# Side-chain replacements in a minibinder against a Uma2 family endonuclease

The target was a Uma2 family endonuclease from Agathobacter rectalis.

Target sequence: MCELPLTEQVHTIEEIYALPEEKRAELIDGQIYETEPPSILHQRISIALANKIADYIDSKKGNCKVFPAPLAVFLNNDNTTYVEPDISVICDNNKIDDRGCNGAPDMAIEIVSKSSQHMDYLIKLFKYRTAGVREYWIVNPMKRTVLVYIFGENEDSTQYVFEDDIPVGIYSDLTINLSELLN

Starting minibinder: QSLKEKLKSLLEEIFELLEELFDRITEDDEERFEEARAFTDEYHKLYMIVENEDFKDEEELEEALKKARELLKIVKEAKERWEEEEKEKQ

Backbone model:
């Protein structure tokens, strides 16, 4: 199969579904961004975070749901933005259907790789903010940091290290300590 | 070109430069990372002015334009400095 280079053309969600089965990509404002296979450490962090949040939700008999990637998130009400957050917490179950999440999850977590820094720290920050995500975590395994945005009145971020007890802002009494979870 | 359109154009240019800065950051370069993150926080504040329809009056847009021009200058200067540092290390 002849692989054509990506262009400045505006692409659609249909084109994402037409990609070869082994390729994964995201679509932001009509631009395709191919994703890397995750590392072992990425996967360890992903499952540890998802389990911690799911256990918390169960303990409170809450209605939120936690999804690890891949999960299709149709972030905007248009045909030009399609993302697959590493972890999505969705508390409005009306957004969930057989395709995935229609609109913004309440919380999104991205686990950074070397190739995804500008995507996670810059591009997705603004897309999640404008779509209505309430809380956005950027987990950086290389630096062992977590950058937390709680979208609302405070436009500044809060940076933590993995050894911190990191409050999950959408919940009143959940903290996450990544160093302990990865032990 | 309206003030809002000028602001959007400046923000697009700043965004492209920020992408370039992040692409230059190596795994252990904490100083560059913190610099780029600080620029991103300033960019975010200006971006929200464009999205917030309540900041439509001309005076607020003029102030935002001034801040955007200052940010663009600082980001361009940082890019040039990073490029010179990389040449000196070779």

All structures and changes in binding described here came from computational prediction, and none was measured at the bench.

## Step 1: K45R

The K45R replacement made no real difference to the ranking. Lys45, on the binder's second helix, only grazed the target's Asp156, whereas arginine formed a salt bridge with it. An exposed ion pair competes with water, which may explain why the new contact earned nothing. The starting sequence remained the best design so far.

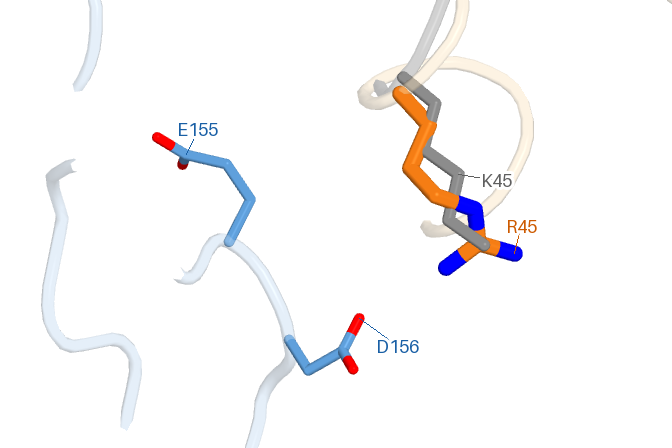
K45R beside the target's Glu155 and Asp156, with the old side chain in gray, the new one in orange and target residues in blue. Here and below, any dashes link polar atoms that lie close in one sampled model; a bond that most other predictions lack is treated as absent in the text.

## Step 2: K45N

At the same position, K45N was predicted to be harmless but no improvement. The short, neutral asparagine brushed the target's Asp156 much as lysine had. Elsewhere the binder gained packing against Tyr121 and Leu122 through Arg37 and Thr40, while its Glu19, His44 and Tyr47 gave up some of theirs. Since lysine, arginine and asparagine fared alike, charge here seemed to matter little, and Lys45 stayed.

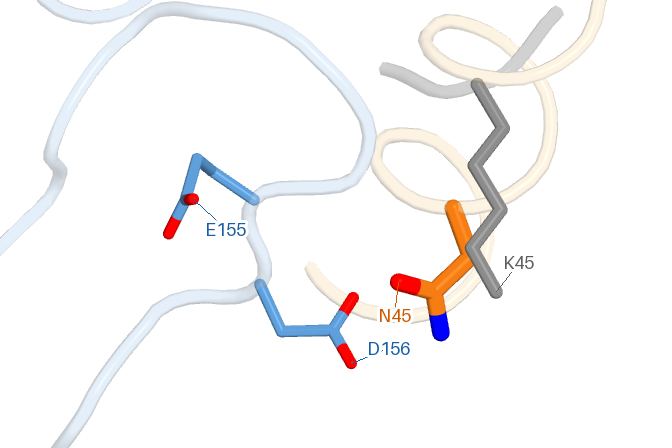
K45N, shown with Glu155 and Asp156 of the target.

## Step 3: E51R

The calculation disfavored E51R. The binder's Glu51, farther along the second helix, had made only glancing contact with the target's Thr130. With arginine there, the model could not place the binder with confidence, so no new contacts could be read. The reversed charge may have been unwelcome near the target's Arg129, but that is conjecture. The glutamate was retained.

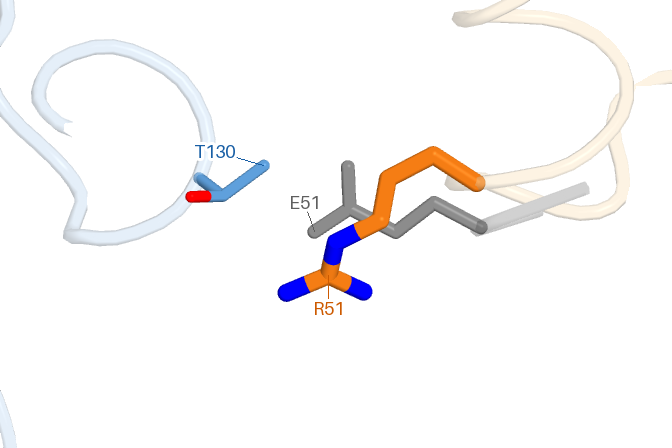
Binder replacement E51R and the target's Thr130.

## Step 4: F15M

With F15M, the design ranked about where it had before. Phe15, on the binder's first helix, lay against the target's Leu122, and the flexible methionine kept that contact while also reaching Phe126. The binder's Thr40 picked up Leu122, and its Glu27 lost a salt bridge to Lys114. One hydrophobic side chain apparently served as well as the other, and the change was not adopted.

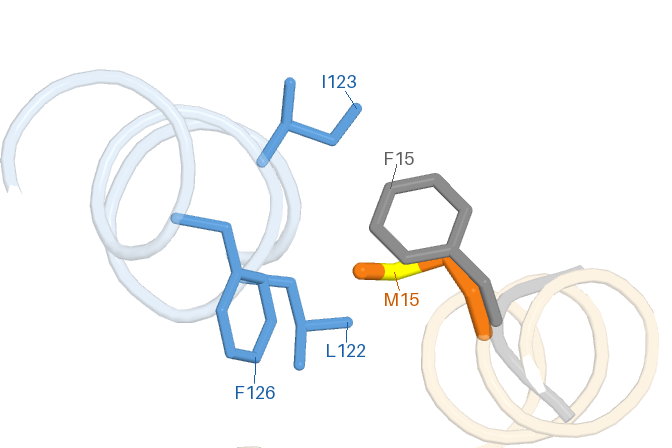
F15M alongside target residues Leu122, Ile123 and Phe126.

## Step 5: F22W

F22W was expected to help a great deal. Phe22, on the binder's first helix, packed against His118, Tyr121 and Leu122 on a helix of the target, and tryptophan met the same residues. The identity of the partners therefore did not explain the gain. Most likely the larger indole ring covered this aromatic and aliphatic surface more fully, burying more of it away from water. The Trp22 variant became the best design so far and the basis for the next step.

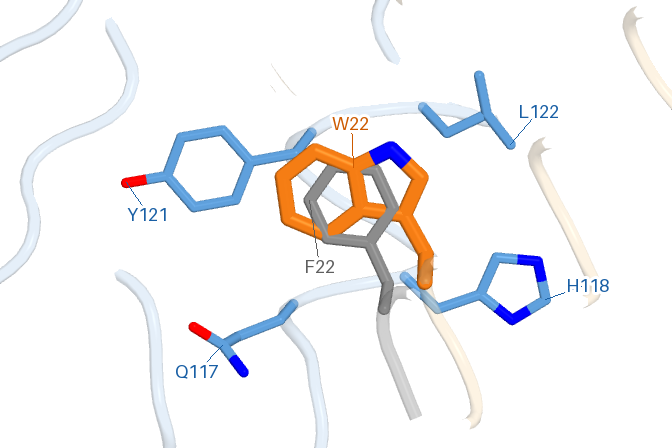
F22W with the target's Gln117, His118, Tyr121 and Leu122.

## Step 6: E16M

Adding E16M to the Trp22 design left predicted binding essentially unchanged. Glu16, on the binder's first helix, had no lasting contact with the target, while methionine reached Cys2 near the start of the target chain. Chain ends are often mobile, and a small nonpolar contact with one may be worth little. The methionine was not carried forward.

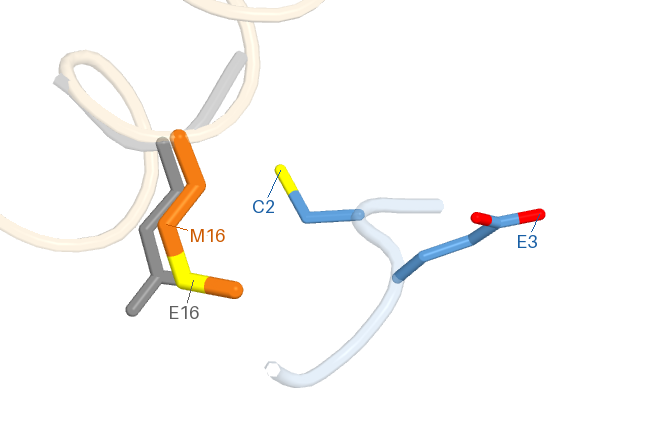
E16M near Cys2 and Glu3 of the target.

## Step 7: R37Q

The calculation neither favored nor disfavored R37Q. Arg37, on the binder's second helix, rested against Leu147 in a strand of the target. Glutamine preserved that packing and added a hydrogen bond to the target's Gln159. Both side chains have a nonpolar stem and a polar tip, which may be all this position needed. Arg37 stayed in place.

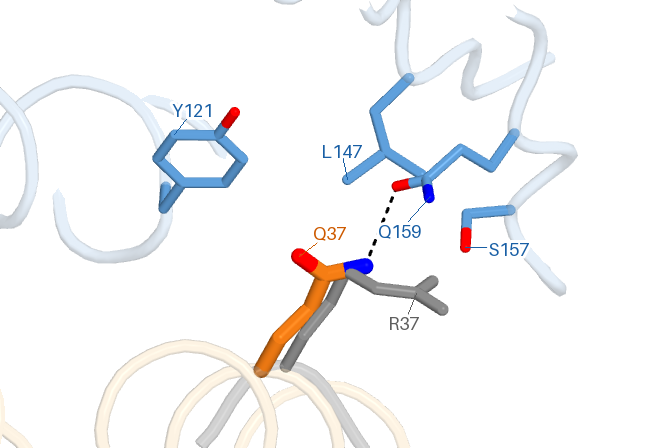
R37Q among target residues Tyr121, Leu147, Ser157 and Gln159.

## Step 8: E16N

E16N also had no appreciable effect on the ranking. Like the glutamate it replaced, the binder's Asn16 made no persistent contact with the target. Acidic, hydrophobic and neutral polar side chains had now performed alike here, as one would expect of a position outside the working interface. The best design so far still carried F22W alone.

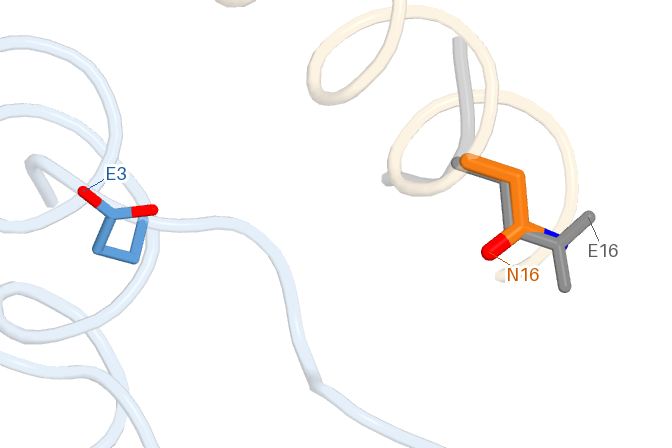
E16N, drawn with the target's Glu3.

## Step 9: D41F

After D41F, the binder was much less likely to bind, by the model. Asp41, on its second helix, had made hydrogen bonds to the target's Tyr149 and Ser157. Phenylalanine could make neither and lay instead against Glu155 and Asp156, acidic loop residues that are poor partners for a nonpolar ring.

The binder also lost the packing of Phe15 on the target's Phe126 and a salt bridge from Lys45 to Asp156, both present in the Trp22 design. Putting a bulky ring where a small polar group had been anchored probably disturbed the fit beyond the site itself. The aspartate was kept.

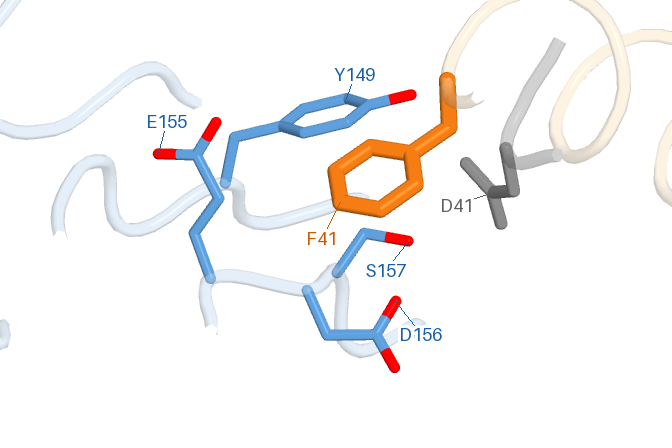
D41F with Tyr149, Glu155, Asp156 and Ser157 of the target.

## Step 10: F33M

The F33M variant ranked worse than the best design so far. Phe33, early in the binder's second helix, packed against the target's Gln117, Tyr121 and Lys143, and methionine held on to Tyr121 alone. Elsewhere, the binder's Ile25 gained a backbone hydrogen bond to Gln117, while its Asp41 came close to the like-charged Asp156. A broad, flat ring seemed to span this site better than a slender chain could, and the replacement was dropped.

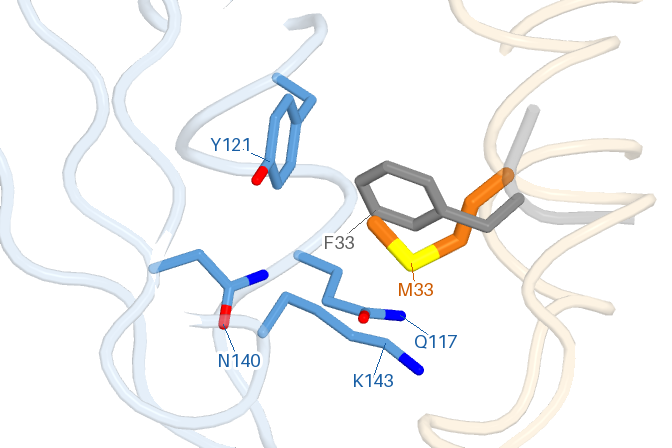
F33M and the target's Gln117, Tyr121, Asn140 and Lys143.

## Step 11: F33N

F33N was predicted to be very harmful. It removed the binder's ring from among the target's Gln117, Tyr121 and Lys143, and the model gave no reliable arrangement of the complex in which to examine the asparagine. The trend was still informative: phenylalanine ranked above methionine, and the small polar residue suffered the larger penalty. This suggested a need for both nonpolar character and breadth. Phe33 remained.

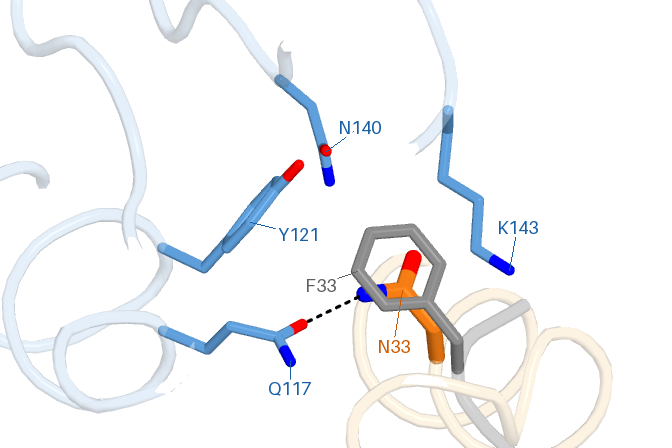
F33N, shown with target residues Gln117, Tyr121, Asn140 and Lys143.

## Step 12: E30Y

The replacement E30Y was expected to hurt considerably. Glu30, near the beginning of the binder's second helix, formed a salt bridge with the target's Lys143. Tyrosine still packed against the lysine but offered no counter-charge. Unlike the ion pair at position 45, this one appeared to matter, perhaps because it held a lysine on which the binder's Phe33 also leaned. Glu30 was left as it was.

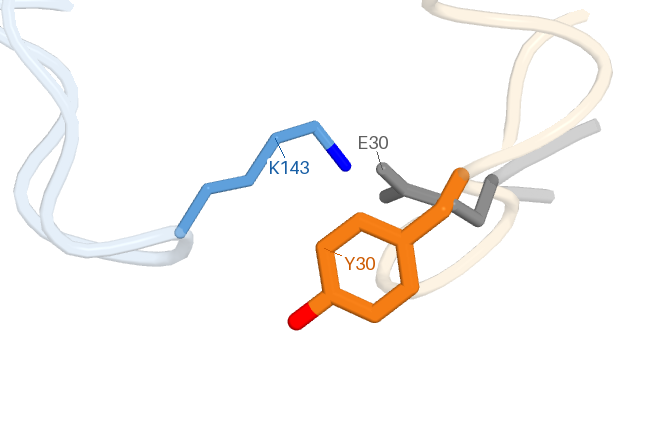
E30Y next to Lys143 of the target.

## Step 13: H44L

The calculation strongly favored H44L. In the Trp22 design, His44 on the binder's second helix touched the target's Phe126 and Tyr149. Leucine kept both and also packed against Leu125, Arg129 and Glu155. With its leucine and aromatic rings, bordered by long charged side chains, this site plausibly suited a branched hydrocarbon better than a polar imidazole, which is costly to strip of water.

Contacts shifted at the other end of the interface too. The binder's Trp22 gained packing against the target's Gln117, and both Trp22 and Ile25 made backbone hydrogen bonds to that residue. Glu27 of the binder lost its packing and salt bridge with Lys114, evidently an affordable loss. F22W+H44L became the best design so far.

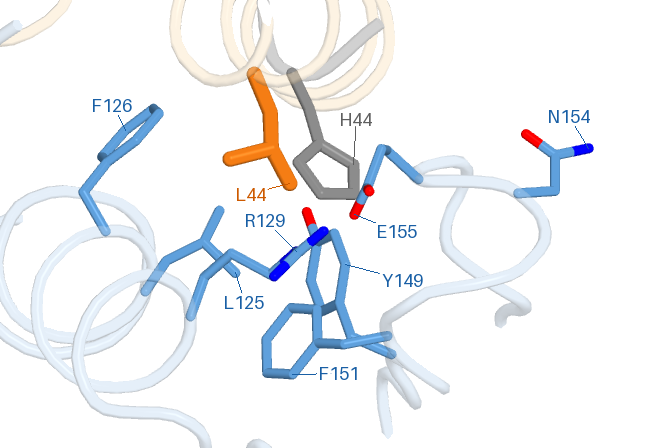
H44L amid the target's Leu125, Phe126, Arg129, Tyr149, Phe151, Asn154 and Glu155.

## Step 14: E19Y

Introduced into F22W+H44L, E19Y was predicted to be neutral. Glu19, on the binder's first helix, packed against the target's Leu122. Tyrosine did so too, extended to His118 and Ile123, and formed a hydrogen bond with His118. The richer contacts brought no clear benefit, for reasons the structure did not reveal, and the tyrosine was not taken forward.

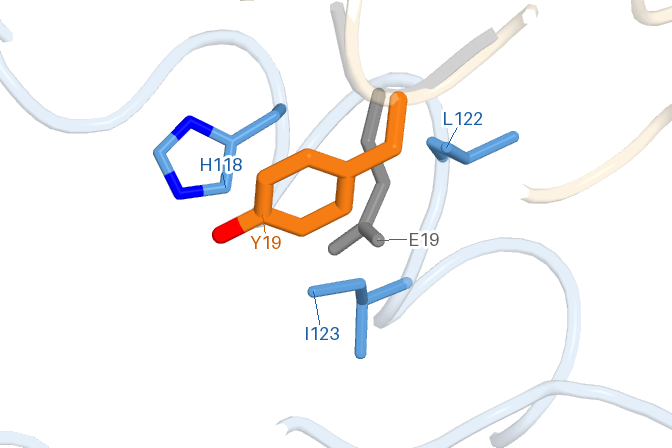
E19Y with target residues His118, Leu122 and Ile123.

## Step 15: R32Q

By the model, R32Q left the binder about as likely to bind as before. Neither arginine nor glutamine at this position on the second helix engaged the target consistently. The binder's Asp23 gained packing against His118 and its Ile25 lost the backbone hydrogen bond to Gln117, small shifts with no evident net effect. Arg32 was retained.

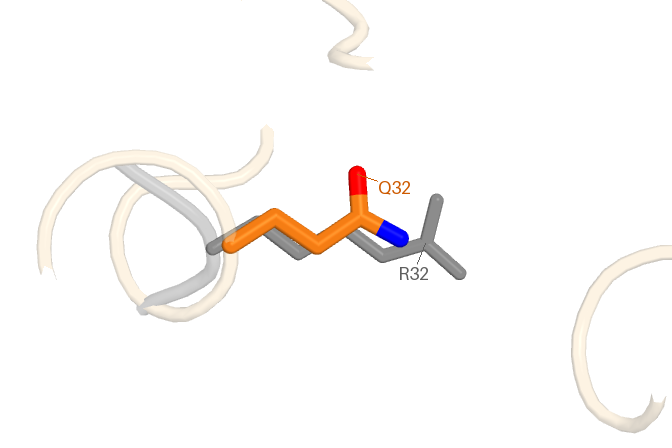
R32Q, with no target residue near enough to be drawn.

## Step 16: F15M

F15M, now made in the F22W+H44L background, again ranked about level with its parent. This time the binder's Phe15 already packed against both Leu122 and Phe126 of the target, and methionine reproduced those contacts. The binder's Glu19 additionally reached Ile123. The result agreed with step 4 that either hydrophobic residue could serve, and Phe15 stayed.

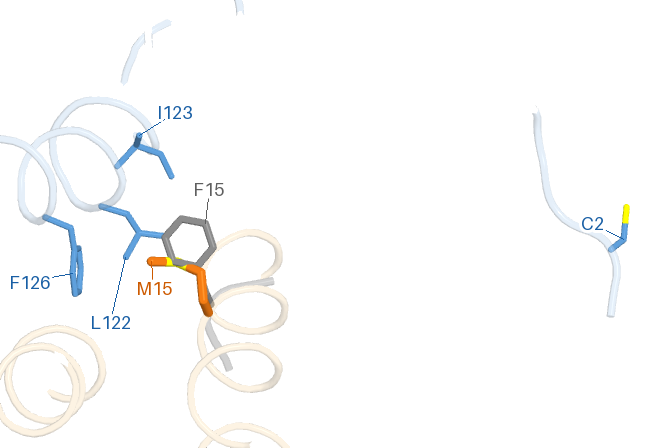
F15M with the target's Cys2, Leu122, Ile123 and Phe126.

## The final design

The best design overall was F22W+H44L. It ranked far better than the starting minibinder, and its interface was predicted with confidence.

Final sequence: QSLKEKLKSLLEEIFELLEELWDRITEDDEERFEEARAFTDEYLKLYMIVENEDFKDEEELEEALKKARELLKIVKEAKERWEEEEKEKQ

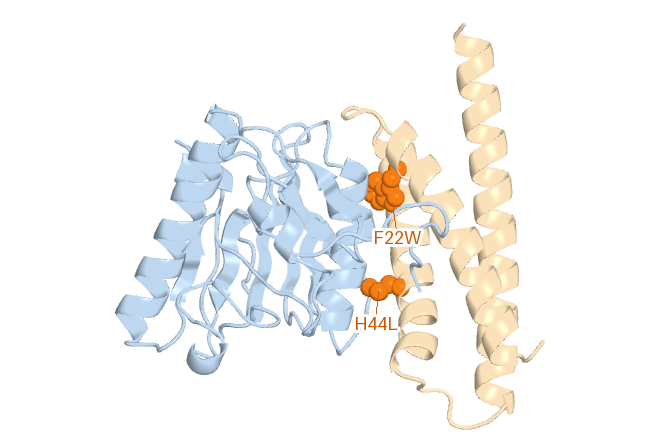
The whole final complex, with the target in pale blue, the binder in pale orange and the side chains that differ from the start as orange spheres.

## What this target wants from a binder

The predictions favored close nonpolar packing along the target's helical surface from Gln117 to Thr130. The large gains came from tryptophan at binder position 22, against the target's Tyr121 and Leu122, and from leucine at position 44, against Leu125, Phe126 and Tyr149. Position 33 preferred phenylalanine, lying against Tyr121 and Lys143, while position 15 accepted phenylalanine or methionine. The binder's Leu18, Tyr43, Tyr47 and Met48 also packed on this surface, though their importance was not tested.

Beside that patch, the calculation favored keeping specific polar partners: the binder's Glu30 paired with the target's Lys143, and its Asp41 hydrogen-bonded to Tyr149 and Ser157. The changes to avoid, by these predictions, were tyrosine at 30, phenylalanine at 41, a slimmer or polar side chain at 33 and, for less clear reasons, arginine at 51.

Binder positions 16, 19, 32, 37 and 45 tolerated the replacements tried, even though several of these added contacts without improving the ranking. What the model appeared to reward was a better fit at hydrophobic sites the binder already occupied, with the polar anchors at positions 30 and 41 left intact.